Antibody Fv design against a Rhizobium BON domain-containing protein

The target is a BON domain-containing protein from Rhizobium: MVGILNLLTIRPCPTVPAVRRRIEEALKRSAEVDAGGISVKVQDDKVVLEGGVCAWHERGVAERTAWSVPGVTAVENHIRIN

The starting Fv, numbered sequentially along each chain: VH: QVQLQESGPGLVKPSETLSLTCTVSGGSISEDFMFYGWIRQPPGKGLEWIGSILGSGRTFYNPSLKSRVTISVDTSKNQFSLKMNSMTAADTAVYYCARDGDFGPHSISGFPNIAFEYWGQGTLVTVSS VL: QSALTQPPSVSGAPGQRVAISCTGSSANIGAGSYVHWYQQLPRTAPKLLIYGNSERPSGVPDRFSGSQSGTSASLVITGLQPEDEADYFCQSADRSLRAQVFGTGTKVTVL

Computed backbone of the complex, before any changes:
Amino acid sequence: MVGILNLLTIRPCPTVPAVRRRIEEALKRSAEVDAGGISVKVQDDKVVLEGGVCAWHERGVAERTAWSVPGVTAVENHIRIN
Amino acid sequence: QVQLQESGPGLVKPSETLSLTCTVSGGSISEDFMFYGWIRQPPGKGLEWIGSILGSGRTFYNPSLKSRVTISVDTSKNQFSLKMNSMTAADTAVYYCARDGDFGPHSISGFPNIAFEYWGQGTLVTVSS
Amino acid sequence: QSALTQPPSVSGAPGQRVAISCTGSSANIGAGSYVHWYQQLPRTAPKLLIYGNSERPSGVPDRFSGSQSGTSASLVITGLQPEDEADYFCQSADRSLRAQVFGTGTKVTVL
């Protein structure tokens, strides 16, 4: 009898590279922010946002985008207003 | 336009638990990823932050109150709530619910610096025998 | 633990300039932190007046301005009007206390 591993019973935790990539992709899809000025770093389950944007609203979009990604439990927003 | 409304009892006996609810309209707690918070003000005195919550359930508590405070969300009702145990006369205050603005908190070491743009009208809670 | 200290009161005549100081520390006003200001009219909820040291939310007149230097912040009201009579609070996050902290409050009286 061959054992079968059912992938639906495995719940992998998000990895650091996947979290970073998801945030970067979400920022690029956003019509409300220029993602080119934003740097994303992930340290375990913490996200660090750095760089610059032109308006405070864009800082807010970046912050909320990071929180929206599964596995994120803390965000450090260091984005400057240029 | 976002609006916040506190509800709950205005009178609590000493040693009992305060339970307040904030109903949010014009926004979605589960989808906006904004910081929602509770702030209180004793009559004639200053403001004290109690704690904040995101729709995901991530909480931040004032360490001076943390041992007796619980903040939670009910996304199906678009509400968040405050429970505060072991109430005393010193806890008599106007309790406000509030939400940050869309400009984002500045965070260092995982702790957000929140500016509260939207406020409820406040509800007076009196702790008296 | 009043981490942010403000004068208890300031006053001015209509049309004058008043300034409100907010004195803190490196843990709450210094490097990397922002100061926010609130106006509280009698028997009302606080209203956000200034965020991010110097930014005005929509609907706040430009006679209100904020600044930060070192471990202190300042709110300036020019062209003082009778409706500016209120309590004013600064606020920041304190990284050591890990709490949002409000200043001690300043009552502005219009003479």
């Amino acid at each position: 009898m061959v054992g079968i591993l059912n992938l639906l019973t495995i719940r992998p935790c998000p990895t650091v590279p996947a979290v970073r990539r998801r945030i970067e992709e979400a920022l690029k899809r956003s019509a409300e922010v220029d993602a080119g000025g934003i740097s994303v770093k992930v340290q375990d389950d913490k996200v660090v946002l750095e760089g610059g944007v032109c308006a405070w609203h864009e800082r807010g979009v970046a912050e909320r985008t990071a929180w929206s990604v599964p596995g994120v439990t803390a965000v450090e927003n260091h984005i400057r207003i240029n | 336009q976002v609006q916040l409304q506190e509800s709950g009892p205005g009178l609590v006996k000493p040693s009992e638990t305060l339970s307040l609810t904030c109903t949010v309209s014009g926004g979605s707690i589960s989808e906006d990823f904004m910081f929602y918070g509770w702030i209180r003000q004793p009559p004639g005195k200053g403001l004290e932050w109690i704690g904040s919550i995101l729709g995901s359930g991530r909480t931040f508590y004032n360490p001076s109150l943390k041992s007796r405070v619980t903040i939670s969300v009910d996304t199906s009702k678009n509400q968040f709530s405050l429970k505060m145990n072991s109430m005393t006369a010193a806890d008599t205050a106007v309790y406000y619910c509030a939400r940050d603005g869309d400009f984002g908190p500045h965070s260092i070491s995982g702790f957000p610096n929140i500016a509260f743009e939207y406020w409820g009208q406040g509800t007076l809670v009196t702790v008296s025998s | 633990q009043s981490a942010l200290t403000q004068p208890p009161s300031v006053s001015g005549a209509p049309g004058q300039r008043v300034a409100i100081s907010c004195t803190g520390s490196s843990a709450n006003i210094g490097a990397g932190s922002y100061v926010h200001w609130y106006q509280q009219l009698p028997r009302t909820a606080p209203k956000l007046l200034i965020y991010g040291n110097s930014e005005r939310p929509s609907g706040v007149p430009d006679r209100f301005s904020g600044s930060q230097s070192g471990t202190s912040a300042s709110l300036v009201i020019t062209g003082l009007q009778p409706e500016d009579e209120a309590d004013y609070f600064c606020q920041s996050a304190d990284r050591s206390l890990r709490a949002q902290v409000f200043g001690t409050g300043t009552k502005v009286t219009v003479l």

Every structure and binding outcome described here is computed, not measured.

With heavy-chain Phe35Tyr, the binder is predicted to hold the target about as firmly as the starting design does. In CDR-H1, Phe35 rests against target Trp67, whereas the tyrosine hydrogen-bonds to target Glu63 and leans on Arg64 in a shifted pose. The new polar contact seems only to offset the lost ring packing, and the starting design remains the current lead.

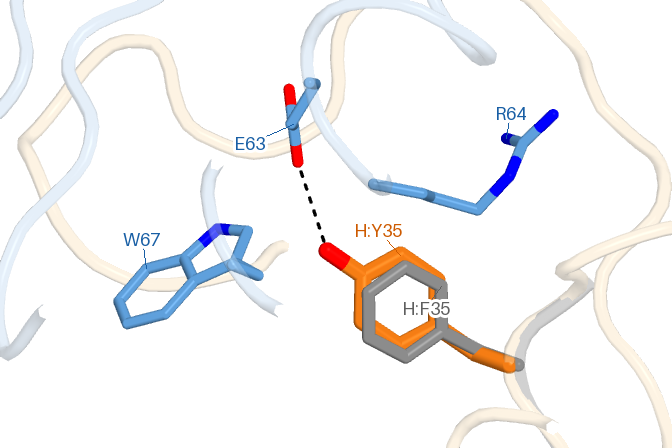
Heavy-chain Phe35Tyr, with the old side chain gray, the new one orange, and target Glu63, Arg64 and Trp67 blue. Each close-up shows one of several predicted models, with close polar atoms joined by dashes; a bond that most other predictions lack is treated as absent in the text.

Heavy-chain Gly104Glu with light-chain Tyr34Leu may render the binder less potent than the current lead, according to the prediction. In CDR-H3, Gly104 hydrogen-bonds through its backbone to target Arg59; the glutamate lies against target Trp56 instead. The CDR-L1 leucine loses the tyrosine's contact with that tryptophan, and the pose moves. Losing either glycine's flexibility or the aromatic ring could be responsible.

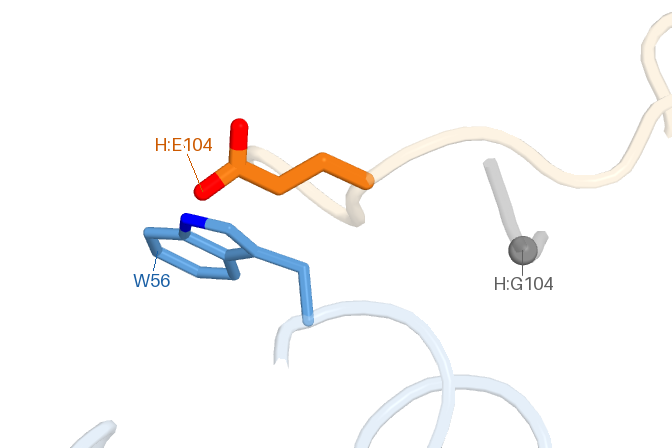
Heavy-chain Gly104Glu beside target Trp56.

The heavy-chain Gly110Pro mutant is expected to bind less tightly than the current lead. The glycine's backbone hydrogen bond to target Glu76 gives way to proline packing against target Ala74, and the binder repositions. Proline lacks an amide hydrogen and restricts the backbone, which probably suits this approach to the target's strand poorly.

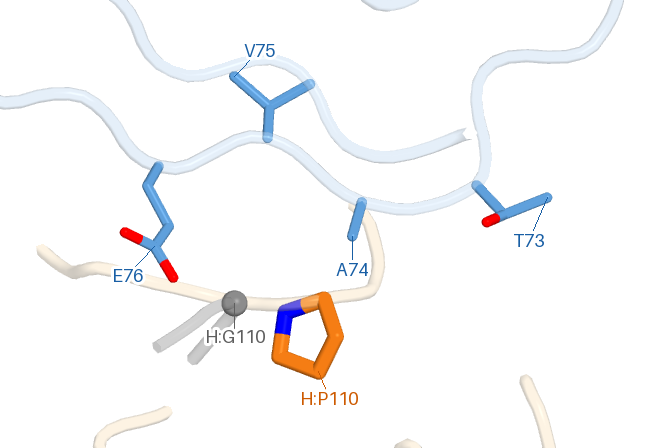
Heavy-chain Gly110Pro with target Thr73, Ala74, Val75 and Glu76.

For heavy-chain Ser107Arg, predicted affinity is lower than the current lead's. The serine fits closely along the target strand, touching Glu76 and hydrogen-bonding to the backbones of Val75 and Asn77. Arginine only grazes Asn77 in an altered pose, suggesting that its long side chain cannot fit where the two backbones meet.

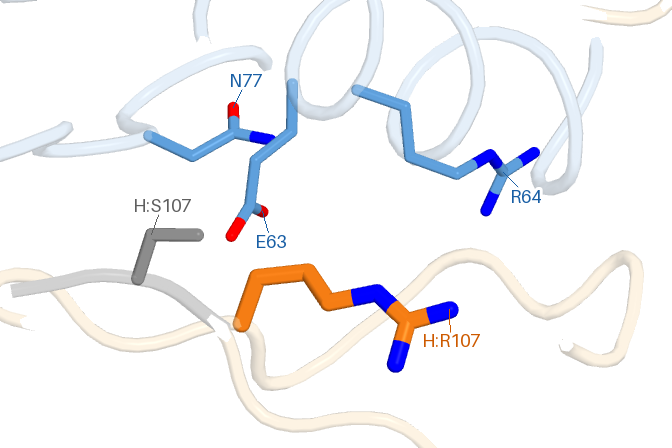
Heavy-chain Ser107Arg with target Glu63, Arg64 and Asn77.

Computed affinity following heavy-chain His106Tyr and Ile108Asn turns out essentially unchanged, so neither swap is kept. The histidine's hydrogen bonds to target Arg59 and the Asn77 backbone are replaced by tyrosine packing on target Trp56, while heavy-chain Phe103 leaves that tryptophan. Heavy-chain position 108 stays peripheral. Gains and losses may simply balance.

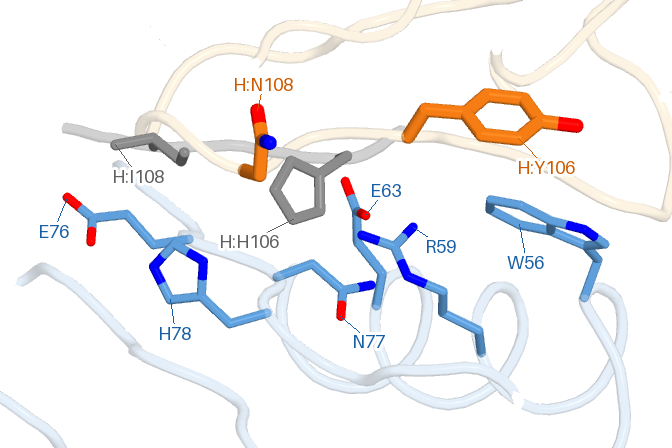
Heavy-chain His106Tyr and Ile108Asn with target Trp56, Arg59, Glu63, Glu76, Asn77 and His78.

Heavy-chain Phe33Trp leaves the modelled hold on the target about as it is in the current lead. Both CDR-H1 rings cover Arg64, Trp67 and Ser68 on the target helix. The larger ring finds no new partner, and the swap is set aside.

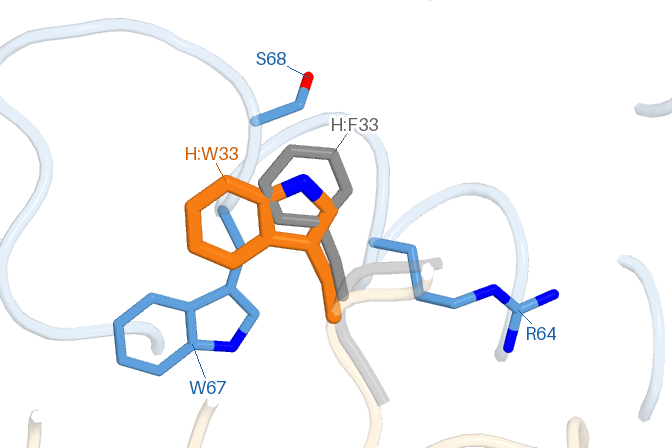
Heavy-chain Phe33Trp with target Arg64, Trp67 and Ser68.

With heavy-chain Phe33Ile and Ile108Ala, the binder is predicted to hold the target more firmly, and this mutant becomes the current lead. Ile33 gives up the ring's broad packing but makes a backbone hydrogen bond to target Arg64. Ala108, like the isoleucine before it, only brushes target Glu76 and His78. Elsewhere, heavy-chain Arg58 moves its hydrogen bonding from the backbone of target Thr73 to those of Trp67 and Val72. Smaller side chains may let the loops settle differently, but neither swap can take the credit alone.

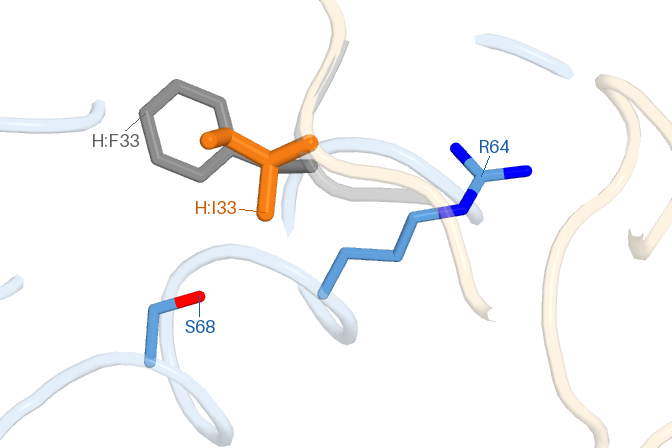
Heavy-chain Phe33Ile with target Arg64 and Ser68.

Heavy-chain Gly101Asp is predicted to make the binder less potent than the current lead. The glycine backbone now hydrogen-bonds to target Arg64, which the aspartate hardly reaches. Despite the opposite charges, no salt bridge forms, so a backbone shape available to glycine may matter more here than charge.

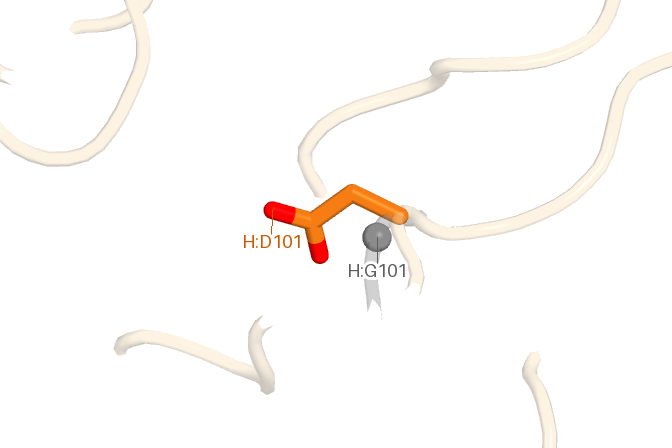
Heavy-chain Gly101Asp, with no target residue close enough to draw.

The heavy-chain His106Phe mutant should, by prediction, bind more tightly than the current lead, and it takes over that role. In the design carrying Ile33 and Ala108, the histidine only skims target Trp56, Arg59 and Glu63, whereas phenylalanine packs against Trp56. A nonpolar ring plausibly suits that indole. Tyrosine makes the same contact in the earlier mutant without a gain, but there it replaces a hydrogen-bonded histidine and comes with a second swap.

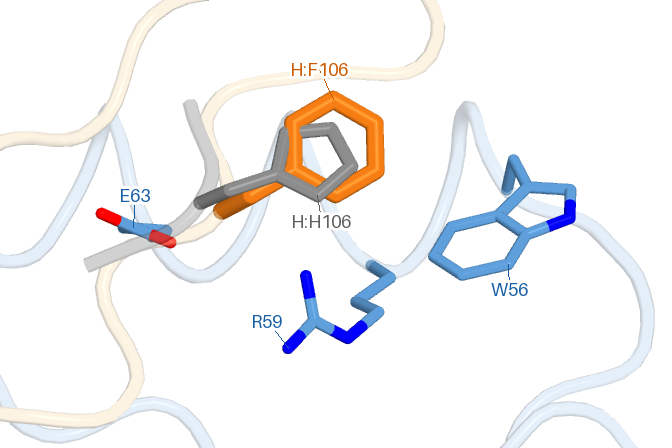
Heavy-chain His106Phe with target Trp56, Arg59 and Glu63.

For heavy-chain Phe35Trp, computed affinity is similar to the current lead's. Either ring sits against target Trp67, so the extra bulk appears to add little, and Phe35 stays.

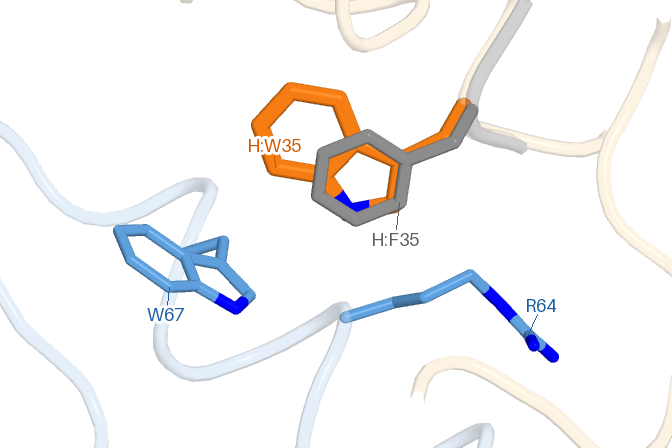
Heavy-chain Phe35Trp with target Arg64 and Trp67.

Predicted affinity following heavy-chain Leu54Ala and Pro105Lys turns out lower than the current lead's. In CDR-H2, Leu54 covers target Trp67 and Ser68, while alanine scarcely reaches Ser68. Pro105 lies against target Glu63 and Arg64, but lysine turns to target Trp56. The pose shifts, and heavy-chain Phe106 loses its contact with that tryptophan. Lost hydrophobic surface, a less rigid CDR-H3, or both could explain the result.

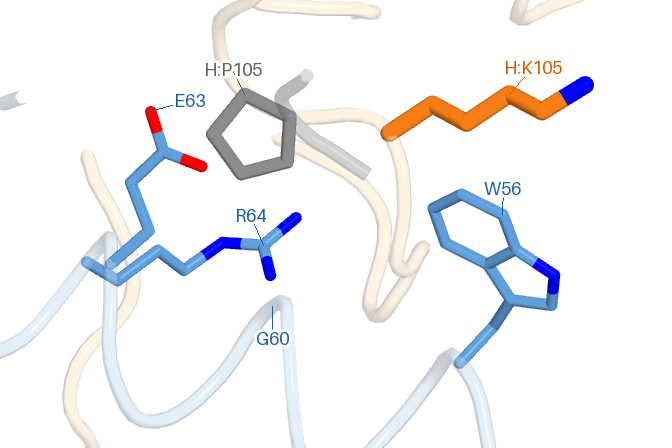
Heavy-chain Pro105Lys with target Trp56, Gly60, Glu63 and Arg64.

Heavy-chain Ser107Thr leaves the modelled hold looser than the current lead's. The serine now bonds to target Glu63 through both side chain and backbone, and pairs with the backbone of target Asn77. Threonine keeps only the side-chain bond to Glu63. As with arginine, added bulk seems to disturb the backbone pairing, even when it is just a methyl group.

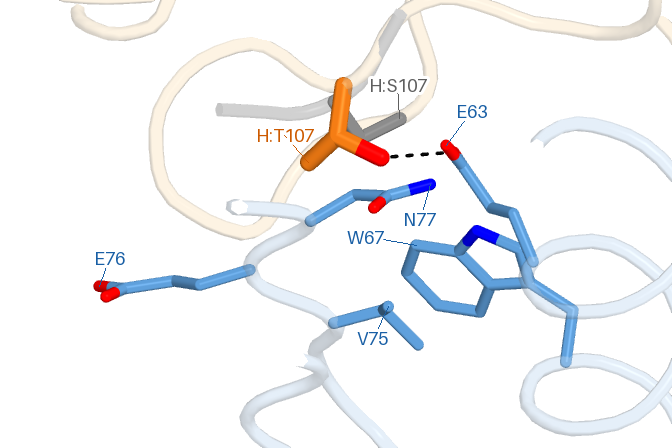
Heavy-chain Ser107Thr with target Glu63, Trp67, Val75, Glu76 and Asn77.

With heavy-chain Ile33Leu, the binder is expected to hold the target more firmly, and the swap joins the current lead. The isoleucine at this stage makes only glancing contact with target Arg64 and Ser68, while leucine packs against both. The two are the same size, so branching farther from the backbone probably gives a better fit to the helix.

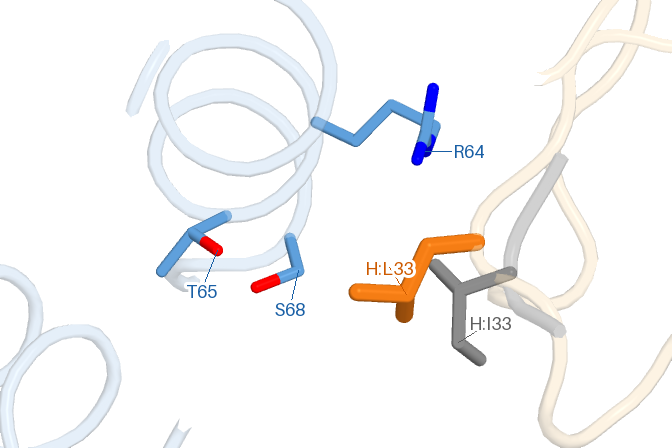
Heavy-chain Ile33Leu with target Arg64, Thr65 and Ser68.

Heavy-chain Phe35Trp, now tried alongside Leu33, is predicted to render the binder far less potent than the current lead. The tryptophan keeps the contact with target Trp67 and adds one with Arg64. Heavy-chain Leu33 and Leu54 also gain contacts with that arginine, while heavy-chain Asp102 loses its backbone hydrogen bond to it. Crowding is possible, though the contacts do not readily explain so large a drop. The same swap is neutral with Ile33, so tolerance in one design need not carry over to another.

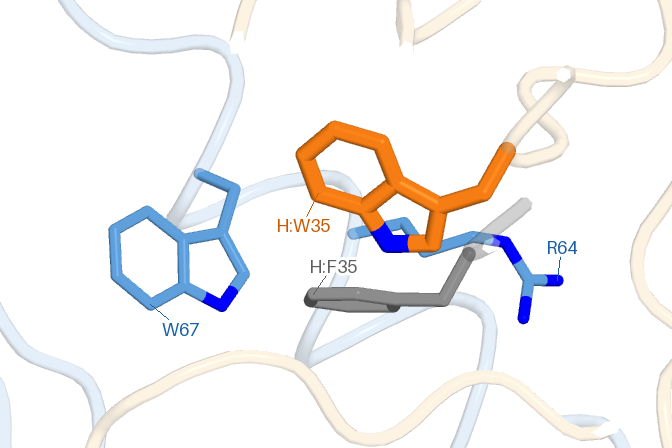
Heavy-chain Phe35Trp beside target Arg64 and Trp67.

The light-chain Arg95Ser mutant is expected to bind about as well as the current lead and is not retained. Neither residue at this CDR-L3 position makes lasting contact with the target, which is probably why removing the charge matters little.

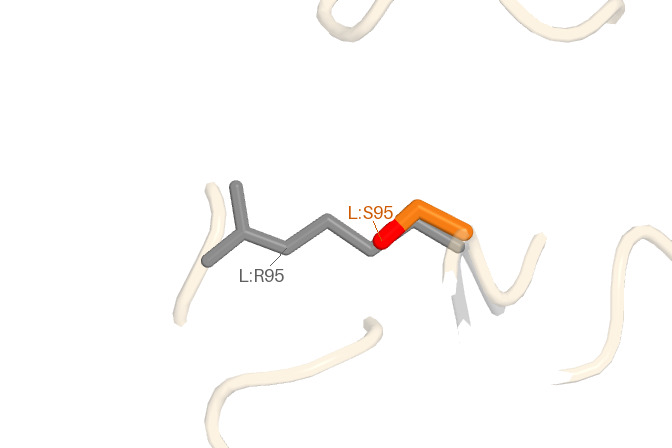
Light-chain Arg95Ser, with no target residue near enough to show.

The best design carries heavy-chain Phe33Leu, His106Phe and Ile108Ala. It is predicted to bind far better than the starting design, with moderate confidence in the modelled interface. Its sequence is: VH: QVQLQESGPGLVKPSETLSLTCTVSGGSISEDLMFYGWIRQPPGKGLEWIGSILGSGRTFYNPSLKSRVTISVDTSKNQFSLKMNSMTAADTAVYYCARDGDFGPFSASGFPNIAFEYWGQGTLVTVSS VL: QSALTQPPSVSGAPGQRVAISCTGSSANIGAGSYVHWYQQLPRTAPKLLIYGNSERPSGVPDRFSGSQSGTSASLVITGLQPEDEADYFCQSADRSLRAQVFGTGTKVTVL

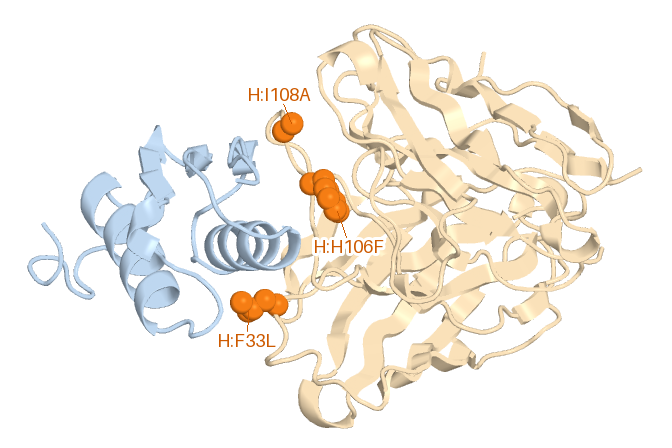
The final complex, with the target pale blue, the binder pale orange and side chains that differ from the start as orange spheres.

The predictions favor a binder that covers the target helix at Trp56, Arg64 and Trp67 while pairing CDR-H3 with the target strand. Target Trp56 takes aromatic partners in heavy-chain Phe103 and Phe106 and light-chain Tyr34 and Tyr51. Target Trp67 is covered by heavy-chain Phe35, Phe60 and Pro112, and leucine is the preferred residue at heavy-chain position 33, against target Arg64 and Ser68. Along the strand, small residues are favored: heavy-chain Ser107 and Gly110 make backbone bonds to target Asn77 and Val75, respectively. Alanine suffices at heavy-chain position 108, though its own contribution is unresolved.

In the heavy chain, the predictions argue against enlarging Ser107, placing proline at 110 or aspartate at 101, and combining Trp35 with Leu33. They also favor keeping heavy-chain Leu54, Gly104 and Pro105 and light-chain Tyr34, with less certainty because those swaps are only tested in pairs.